Side-chain swaps in a nanobody designed against a DUF6294 protein

The target was a DUF6294 family protein from Streptomyces, or possibly one domain of it.

Target sequence: MGECIGSSAAGEPVEVPPGDFASRAFVWGVLRSGDCEQSNGRIEFRTDDSGTWSCTTRTFSTSTGDIWHARFTVRNAGGLTLFETPTFDSPEMDDGNPPPLYHWSREFIYDSSVFNEIAGVVQHYSC

Starting nanobody, numbered sequentially along the chain: QVQLVESGGGLVQPGRSLRLSCAASGYTIALYPMAWYRQAPGKQRELVASISSRGRTVYADSVKGRFTISRDNGKNTVYLQMNSLKPEDTAVYYCNVGYRTYWGQGTQVTVSS

Folding the sequences together gives this model.
């Protein structure tokens, strides 16, 4: 799949309250790519081989058809890549006045044998 | 030299079933998540289903309840059982190891009356 040159941003680790599963999570502040904006980005990795990506996106473009593409590189404390996620796509987004917000999430599979090594996450994004 | 060979596609009527196979060679799949993607003409390749090394599965909403991904690590093979096929499922289907950017030729599935 061909992609335009995109941007990247490191996520900030956040504390996850004790719950049914051990988990680790990372969040992003506001990101912009082209005419698109992402807010409330959060990725969570759980010890059951699963994780969840969620965020809010919108476009300020006067043309239709914008899609936020997000892919994540997951790293250990030394900066070595442990794995990468699939690319997650937003719904097709239209502008408006005000631009509509699109809240979306995606569940994904990863190899949780590396869970205890997860120390950093970089989002690679384009729109 | 990782090679992934998809098979099992064909032309079927709506409501019918197909089972796709993906044989891997030059590489053991046992430690990696495996996935099926599909690409319809003029559209982006999309993730259909994935399965962890330990058998946890996730599906795209459009196929949930109709498709089942499975793996046989002893045969180094991953499968996609596709039930209740719809014309919207028409696409070339690709298997994938570890969400890498390597792709085989795929197998064509066409659902048409």
């Amino acid at each position: 799949m061909g992609e335009c040159i995109g941007s990247s941003a490191a996520g900030e680790p956040v504390e996850v309250p004790p719950g049914d599963f051990a988990s680790r999570a990372f969040v992003w502040g506001v990101l912009r790519s082209g005419d698109c904006e992402q807010s409330n980005g959060r990725i969570e990795f759980r010890t059951d081989d699963s994780g969840t990506w969620s965020c809010t996106t919108r476009t300020f473009s006067t043309s239709t058809g914008d899609i936020w593409h997000a892919r994540f590189t997951v790293r250990n404390a030394g900066g070595l890549t442990l794995f990468e996620t699939p690319t997650f796509d937003s719904p097709e987004m239209d502008d408006g006045n005000p631009p509509p917000l699109y809240h979306w999430s995606r569940e994904f599979i990863y190899d949780s044998s590396v869970f205890n090594e997860i120390a950093g996450v970089v989002q690679h994004y384009s729109c | 030299q990782v090679q992934l060979v998809e098979s099992g596609g064909g032309l079927v009527q709506p409501g019918r079933s197909l089972r796709l196979s993906c044989a891997a060679s030059g590489y053991t799949i046992a430690l990696y998540p495996m996935a099926w993607y599909r690409q319809a003409p003029g559209k982006q390749r999309e993730l259909v289903a994935s399965i962890s090394s330990r058998g946890r599965t996730v599906y795209a909403d459009s196929v949930k309840g109709r498709f089942t991904i499975s793996r046989d690590n002893g045969k180094n093979t991953v499968y996609l059982q596709m039930n209740s096929l719809k014309p919207e499922d028409t696409a070339v289907y690709y298997c994938n190891v570890g969400y890498r950017t390597y792709w085989g030729q795929g197998t064509q599935v066409t659902v048409s009356s």

Every structure and outcome described here came from computer prediction, and nothing was measured at the bench.

The first variant, S53→P + Y99→I, was strongly disfavored by the calculation. In the starting design, which served as the parent, Y99 of CDR3 lay against the target's T85 and P86 and hydrogen-bonded to the backbone of its I109. Isoleucine has neither the ring nor the hydroxyl of tyrosine. S53 of CDR2 had no lasting contact, although proline could have bent that loop. The variant could not be placed reliably on the target, so its own contacts were unknown.

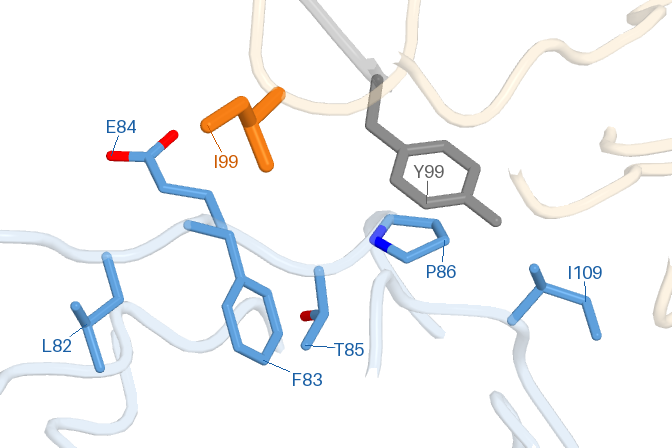
Y99→I near target T85, P86 and I109, overlaid on the parent's pose, with the old side chain gray, the new one orange and target residues blue. Throughout, dashed lines are the polar contacts of just the one model drawn; the discussion ignores those that don't recur across predictions.

I51→V + S52→R, both in CDR2, was expected to reduce affinity sharply. I51 only grazed the target's I109, but S52 sat against target D49 and hydrogen-bonded to it. Arginine complements aspartate in charge, yet it may have been too long for a space that suited serine. No dependable complex emerged.

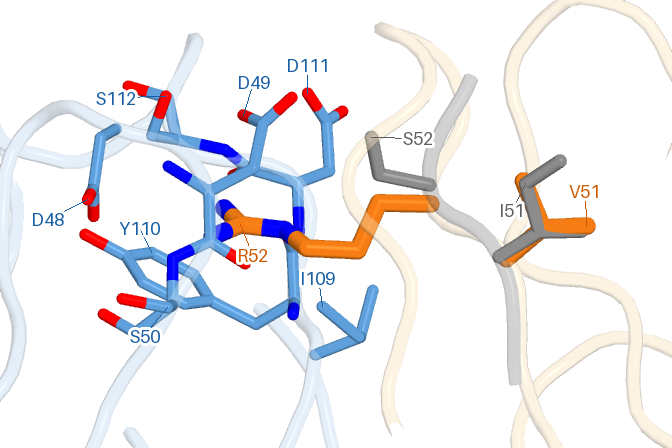
S52→R and I51→V near target D49 and I109, overlaid on the parent's pose.

The calculation heavily disfavored T57→Q + Y99→W. T57 of CDR2 was marginal to the interface, just reaching target I109. Tryptophan kept an aromatic ring at position 99, but its larger shape and differently placed donor might not reproduce the fit of tyrosine against target T85 and P86. The binding mode became uncertain.

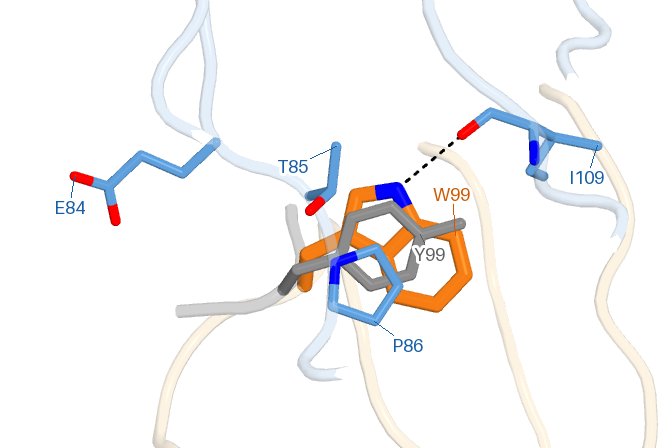
Y99→W with target T85, P86 and I109.

A large drop in affinity was predicted for L31→V + I51→L + S52→P + Y99→R. The first two swaps were conservative and involved residues that merely brushed the target, L31 of CDR1 at D111 and I51 at I109. The others removed the serine hydroxyl beside target D49 and the tyrosine ring beside target P86. These were the likelier causes, though there was no credible pose to inspect.

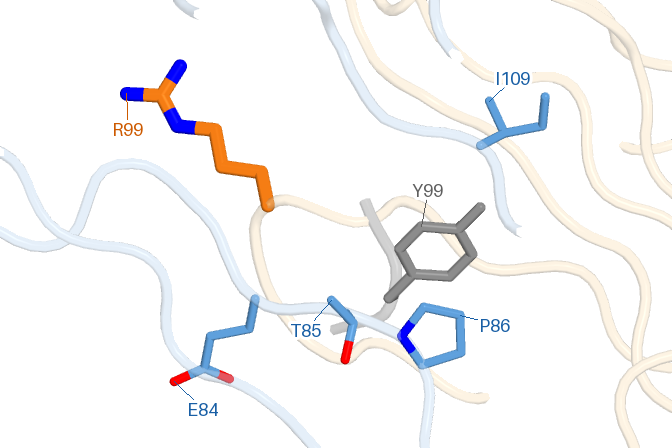
Y99→R near target E84, T85 and P86, overlaid on the parent's pose.

R56→D + Y99→M was also expected to reduce affinity greatly. R56 of CDR2 formed salt bridges with the target's D48 and E107 and rested against D49 and I109. Aspartate would bring a negative charge into these acidic surroundings, while methionine lacked the ring and hydroxyl of Y99. Either could explain why the prediction found no settled arrangement.

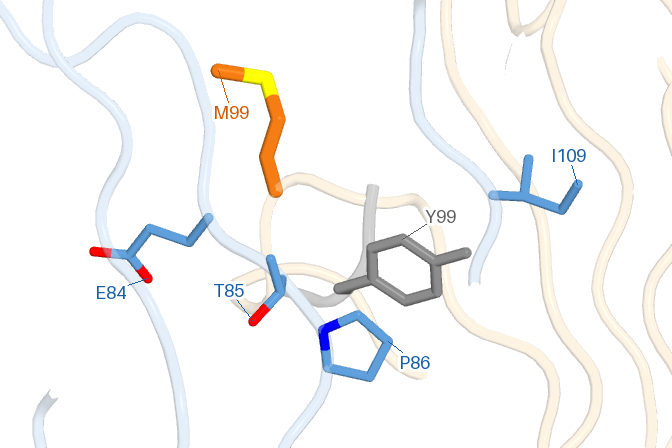
Y99→M near target T85, P86 and I109, overlaid on the parent's pose.

The combination L31→I + S50→R + T57→R + V58→P was disfavored by a wide margin. In the parent's CDR2, S50 lay against target I109, and V58 against E107 and I109. A long, charged arginine at position 50 may have crowded this spot, and proline at 58 may have distorted the backbone. L31 and T57 had little contact to lose. The variant's placement was too uncertain to test these ideas.

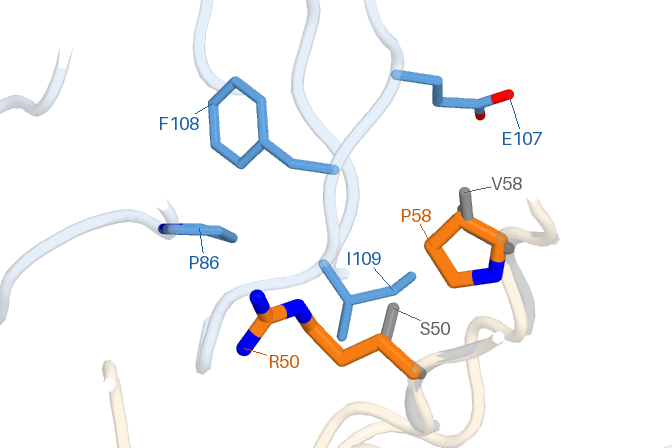
S50→R and V58→P near target E107, F108 and I109, overlaid on the parent's pose.

With S53→L + R56→E, affinity was expected to fall steeply, and no reliable complex was obtained. Glutamate reaches farther than aspartate but has the same charge, so it would probably be repelled by target D48 and E107, the partners of R56. Any effect of the larger side chain at position 53 could not be separated out.

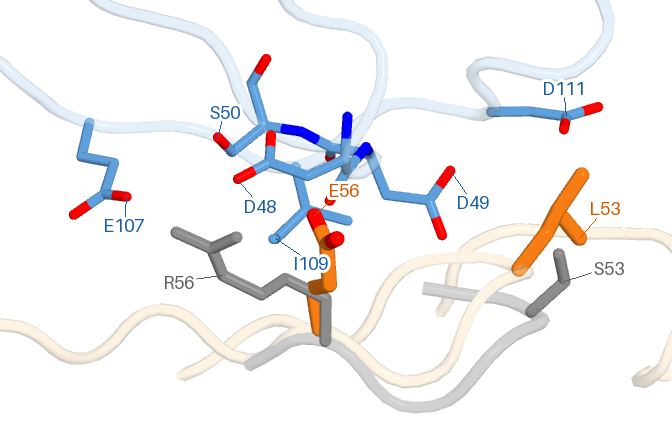
R56→E and S53→L near target D48, D49, E107 and D111, overlaid on the parent's pose.

I51→W + R56→K + T57→V + Y99→I was strongly disfavored by the calculation, leaving no trustworthy pose. Lysine preserved the positive charge facing target D48, and valine was close to threonine in size. More drastic were the bulky tryptophan at position 51, which could have disturbed CDR2, and the loss of the tyrosine that met target T85, P86 and I109.

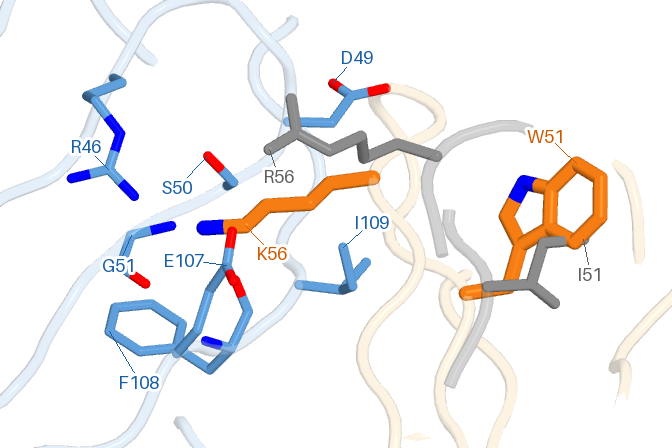
R56→K and I51→W near target D49, E107 and I109, overlaid on the parent's pose.

For S53→P + R56→S, the calculation pointed to much reduced affinity. Serine is neutral and short, and could not replace the salt bridges from R56 to target D48 and E107. This suggested that avoiding a negative charge was not enough, although the proline may also have contributed to the poorly defined complex.

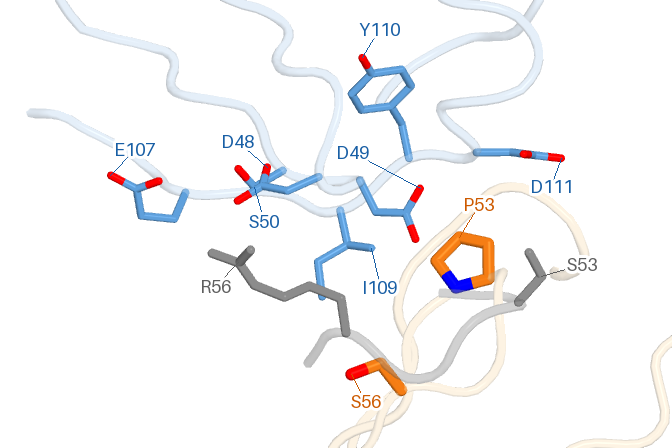
R56→S and S53→P with target D48, D49, E107 and D111.

P33→E + Y99→I was predicted to reduce affinity severely. P33 of CDR1 lightly touched target I109, a hydrophobic neighbor with little to offer a carboxylate. Since Y99 was removed too, the absence of a convincing pose could not be assigned to the glutamate alone.

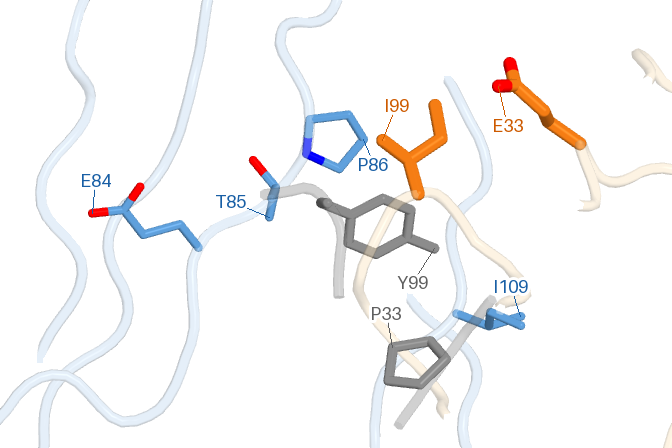
Y99→I and P33→E with target T85, P86 and I109.

The calculation favored Y32→H + S53→T + V58→L + Y102→S. Leucine at position 58 kept valine's contacts with target E107 and I109 and also reached F108, while T53 began to graze target D111. Positions 32 in CDR1 and 102 in CDR3 made no lasting contact before or after. The gain came even though framework residue L47 left target P86 and R56 lost its salt bridge to E107. The longer hydrophobic reach of leucine was a plausible cause, but it was not tested alone. This variant became the parent.

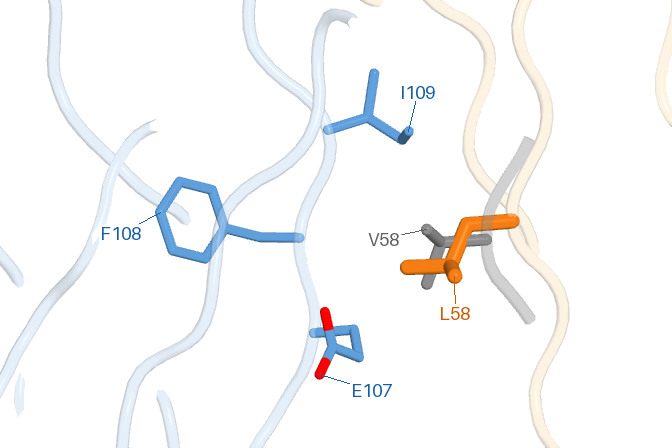
V58→L with target E107, F108 and I109.

T53→V + R56→K was expected to enhance affinity further. Valine, similar to threonine in shape but nonpolar, turned a glancing contact with target D111 into a close one. Lysine gave up arginine's hydrogen bond to the backbone of target D48 but kept the salt bridge, and lay along the target's D48, D49, S50 and I109. Binder L47 returned to target P86. A positive charge on a long side chain thus appeared sufficient at position 56, and lysine was unlikely to have been the main problem in its earlier combination. Both swaps were carried forward.

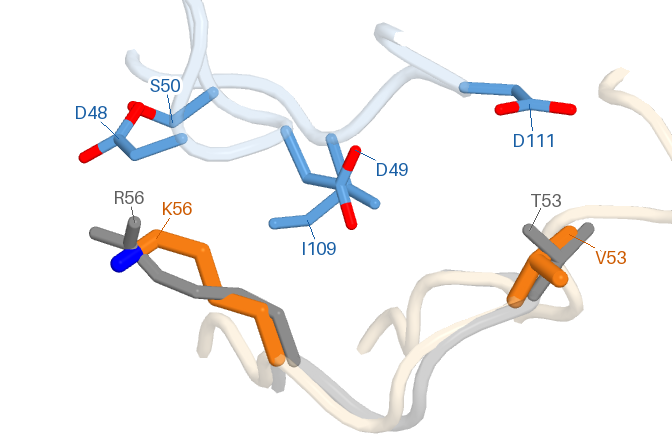
R56→K and T53→V with target D48, D49, S50, I109 and D111.

G98→L + Y99→G, in CDR3, was heavily disfavored by the calculation. The parent's Y99 lay against target T85, P86 and I109, with hydrogen bonds involving R71 and the I109 backbone, and glycine retained none of this. Leucine at 98 reached target I109, where glycine had only skimmed E84, and binder R54 drew closer to target D49. However, the binder's P33, L47 and S50 lost their contacts with target Y110, P86 and I109, respectively. A hydrophobic neighbor apparently could not substitute for the tyrosine, whose loss may have loosened the wider interface.

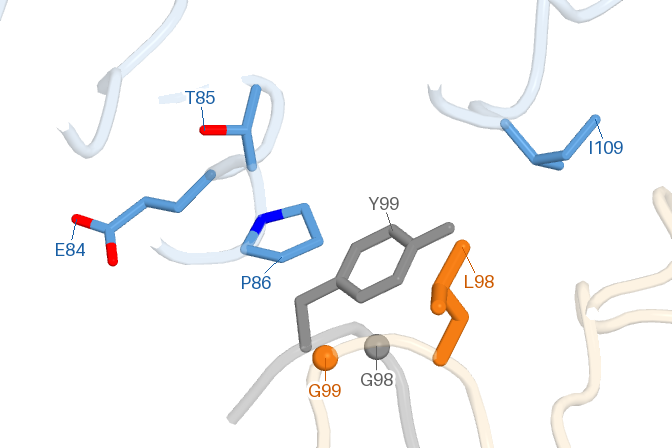
Y99→G and G98→L with target E84, T85, P86 and I109.

A large reduction in affinity was expected from P33→G + S50→V + I51→V + L58→Y. Glycine removed the proline ring that now rested against target Y110. Branched valine at 50 and bulky tyrosine at 58 may have fitted poorly around target I109, which both original residues touched; I51 only skirted it. Without a well-defined complex, the individual effects remained unresolved.

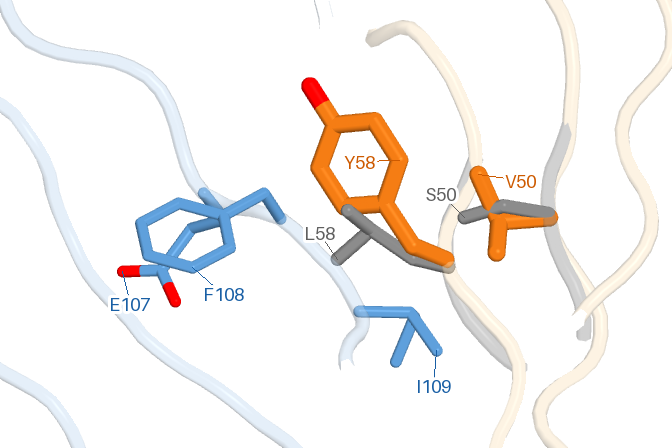
L58→Y and S50→V near target E107, F108 and I109, overlaid on the parent's pose.

P33→L + T101→N was favored by the calculation. Leucine kept proline's contact with target Y110, added close contact with I109 and made a backbone hydrogen bond with D111, as V53 now did too. Unlike proline, leucine has a backbone NH, and its flexible nonpolar side chain plausibly suited the I109 and Y110 surface. In CDR3, N101 lost threonine's faint contact with target R71, and Y99 lost its hydrogen bond to the same residue. K56 eased away from the target's D48 and S50 but held its salt bridge. The contacts pointed to L33 as the likelier source of the gain, and the pair was retained in the new parent.

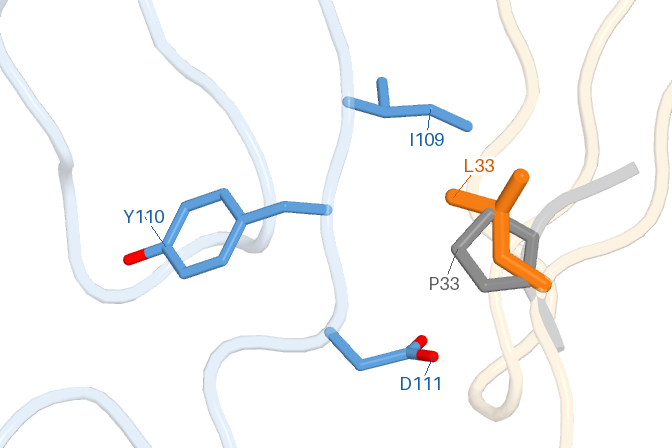
P33→L with target I109, Y110 and D111.

S52→K + G98→Y was expected to reduce affinity drastically. As with arginine earlier, a long cation replaced the small serine that hydrogen-bonded to target D49, and no reliable pose resulted. Fit may have mattered more than charge here. Tyrosine also added considerable bulk where G98 had just reached target E84.

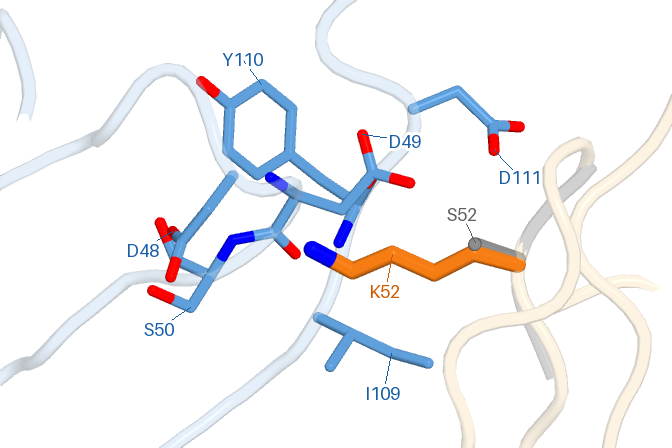
S52→K near target D48, D49 and D111, overlaid on the parent's pose.

The calculation strongly disfavored L33→F + K56→S. Serine again removed the positive charge paired with target D48. Phenylalanine remained hydrophobic, but its rigid ring may not have settled against target I109 and Y110 as leucine did. The complex was too uncertain to distinguish these explanations.

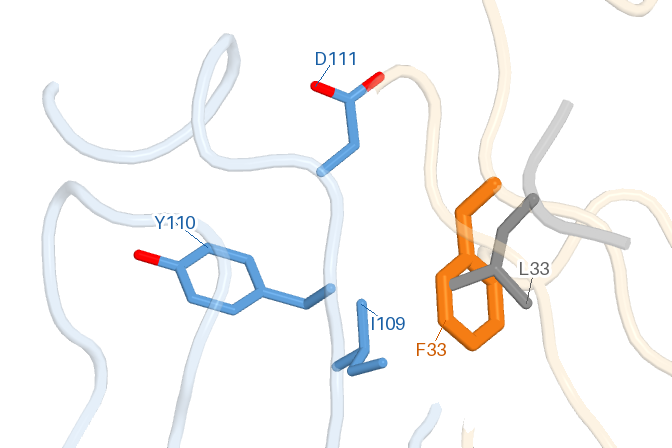
L33→F with target I109, Y110 and D111.

L33→V + S50→R + L58→Y + Y99→Q was predicted to reduce affinity by a great deal, and its placement was unresolved. Every one of the replaced residues touched target I109. Valine shortened the reach at 33, arginine and tyrosine added bulk at 50 and 58, and glutamine offered hydrogen bonding at 99 without a ring.

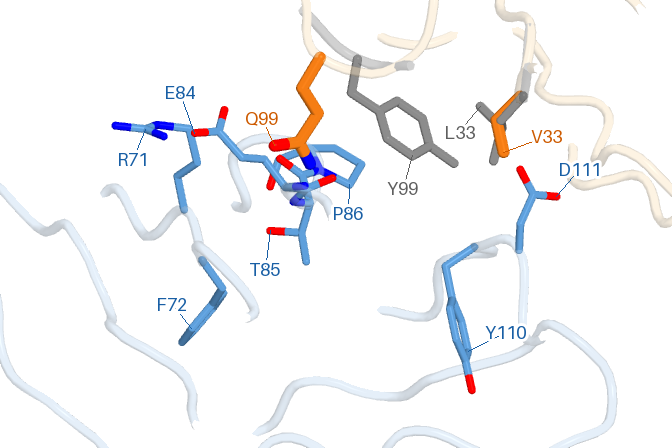
Y99→Q and L33→V near target T85, P86, Y110 and D111, overlaid on the parent's pose.

L58→Q + Y99→R was likewise disfavored to a large degree. Glutamine put a polar amide where leucine had covered target E107, F108 and I109, and arginine put a flexible, charged chain where tyrosine had met T85 and P86. Poorer nonpolar packing was a reasonable inference, although no dependable pose supported it.

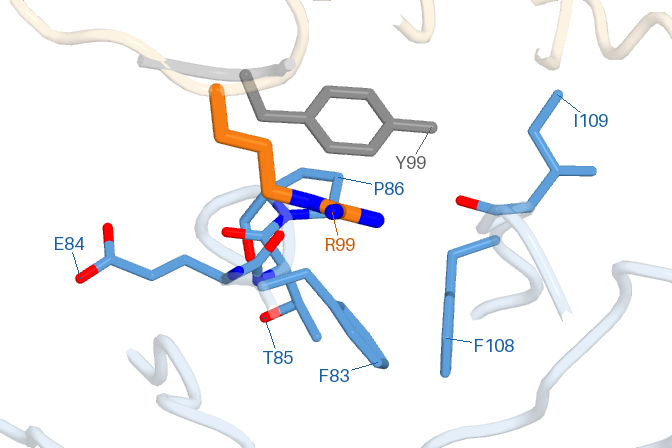
Y99→R near target E84, T85, P86 and I109, overlaid on the parent's pose.

The best design overall was therefore the last parent, carrying Y32→H + P33→L + S53→V + R56→K + V58→L + T101→N + Y102→S. Its interface was predicted with confidence, and its expected affinity was far above that of the starting nanobody.

Final sequence: QVQLVESGGGLVQPGRSLRLSCAASGYTIALHLMAWYRQAPGKQRELVASISVRGKTLYADSVKGRFTISRDNGKNTVYLQMNSLKPEDTAVYYCNVGYRNSWGQGTQVTVSS

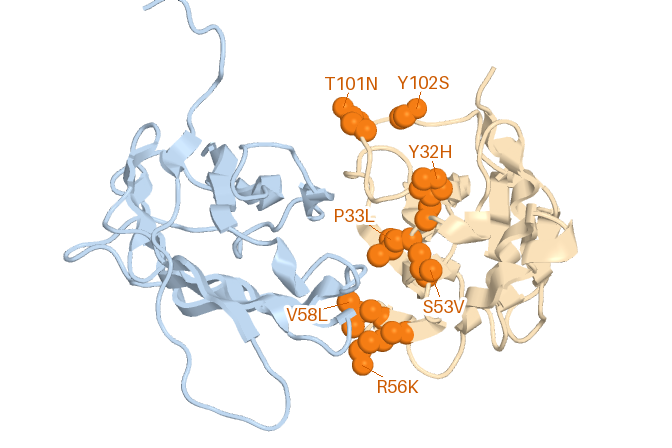
The final complex, with the target pale blue, the binder pale orange and the side chains that differ from the start shown as orange spheres.

The predictions favored a binder that surrounded the target's strand residue I109 with well-fitting side chains: leucine at 33, extending to Y110, leucine at 58, extending to E107 and F108, and a small serine at 50. They favored tyrosine at 99, lying against target T85 and P86 and hydrogen-bonding to the I109 backbone, with binder L47 also meeting P86. At the target's acidic D48 and D49, they favored lysine or arginine at 56 and serine at 52. R54, never varied, formed a salt bridge with target D49 and hydrogen bonds to T47 and S112, while a compact valine at 53 met D111.

The calculation disfavored every variant that replaced Y99 or S52, removed or reversed the charge at 56, enlarged position 50, 51 or 98 with a much bulkier residue, placed an aromatic ring at 33 or 58, or introduced proline into CDR2. Because swaps always came in combination, these preferences were inferences, best supported at positions 99 and 56, where the pattern recurred with many different accompanying swaps.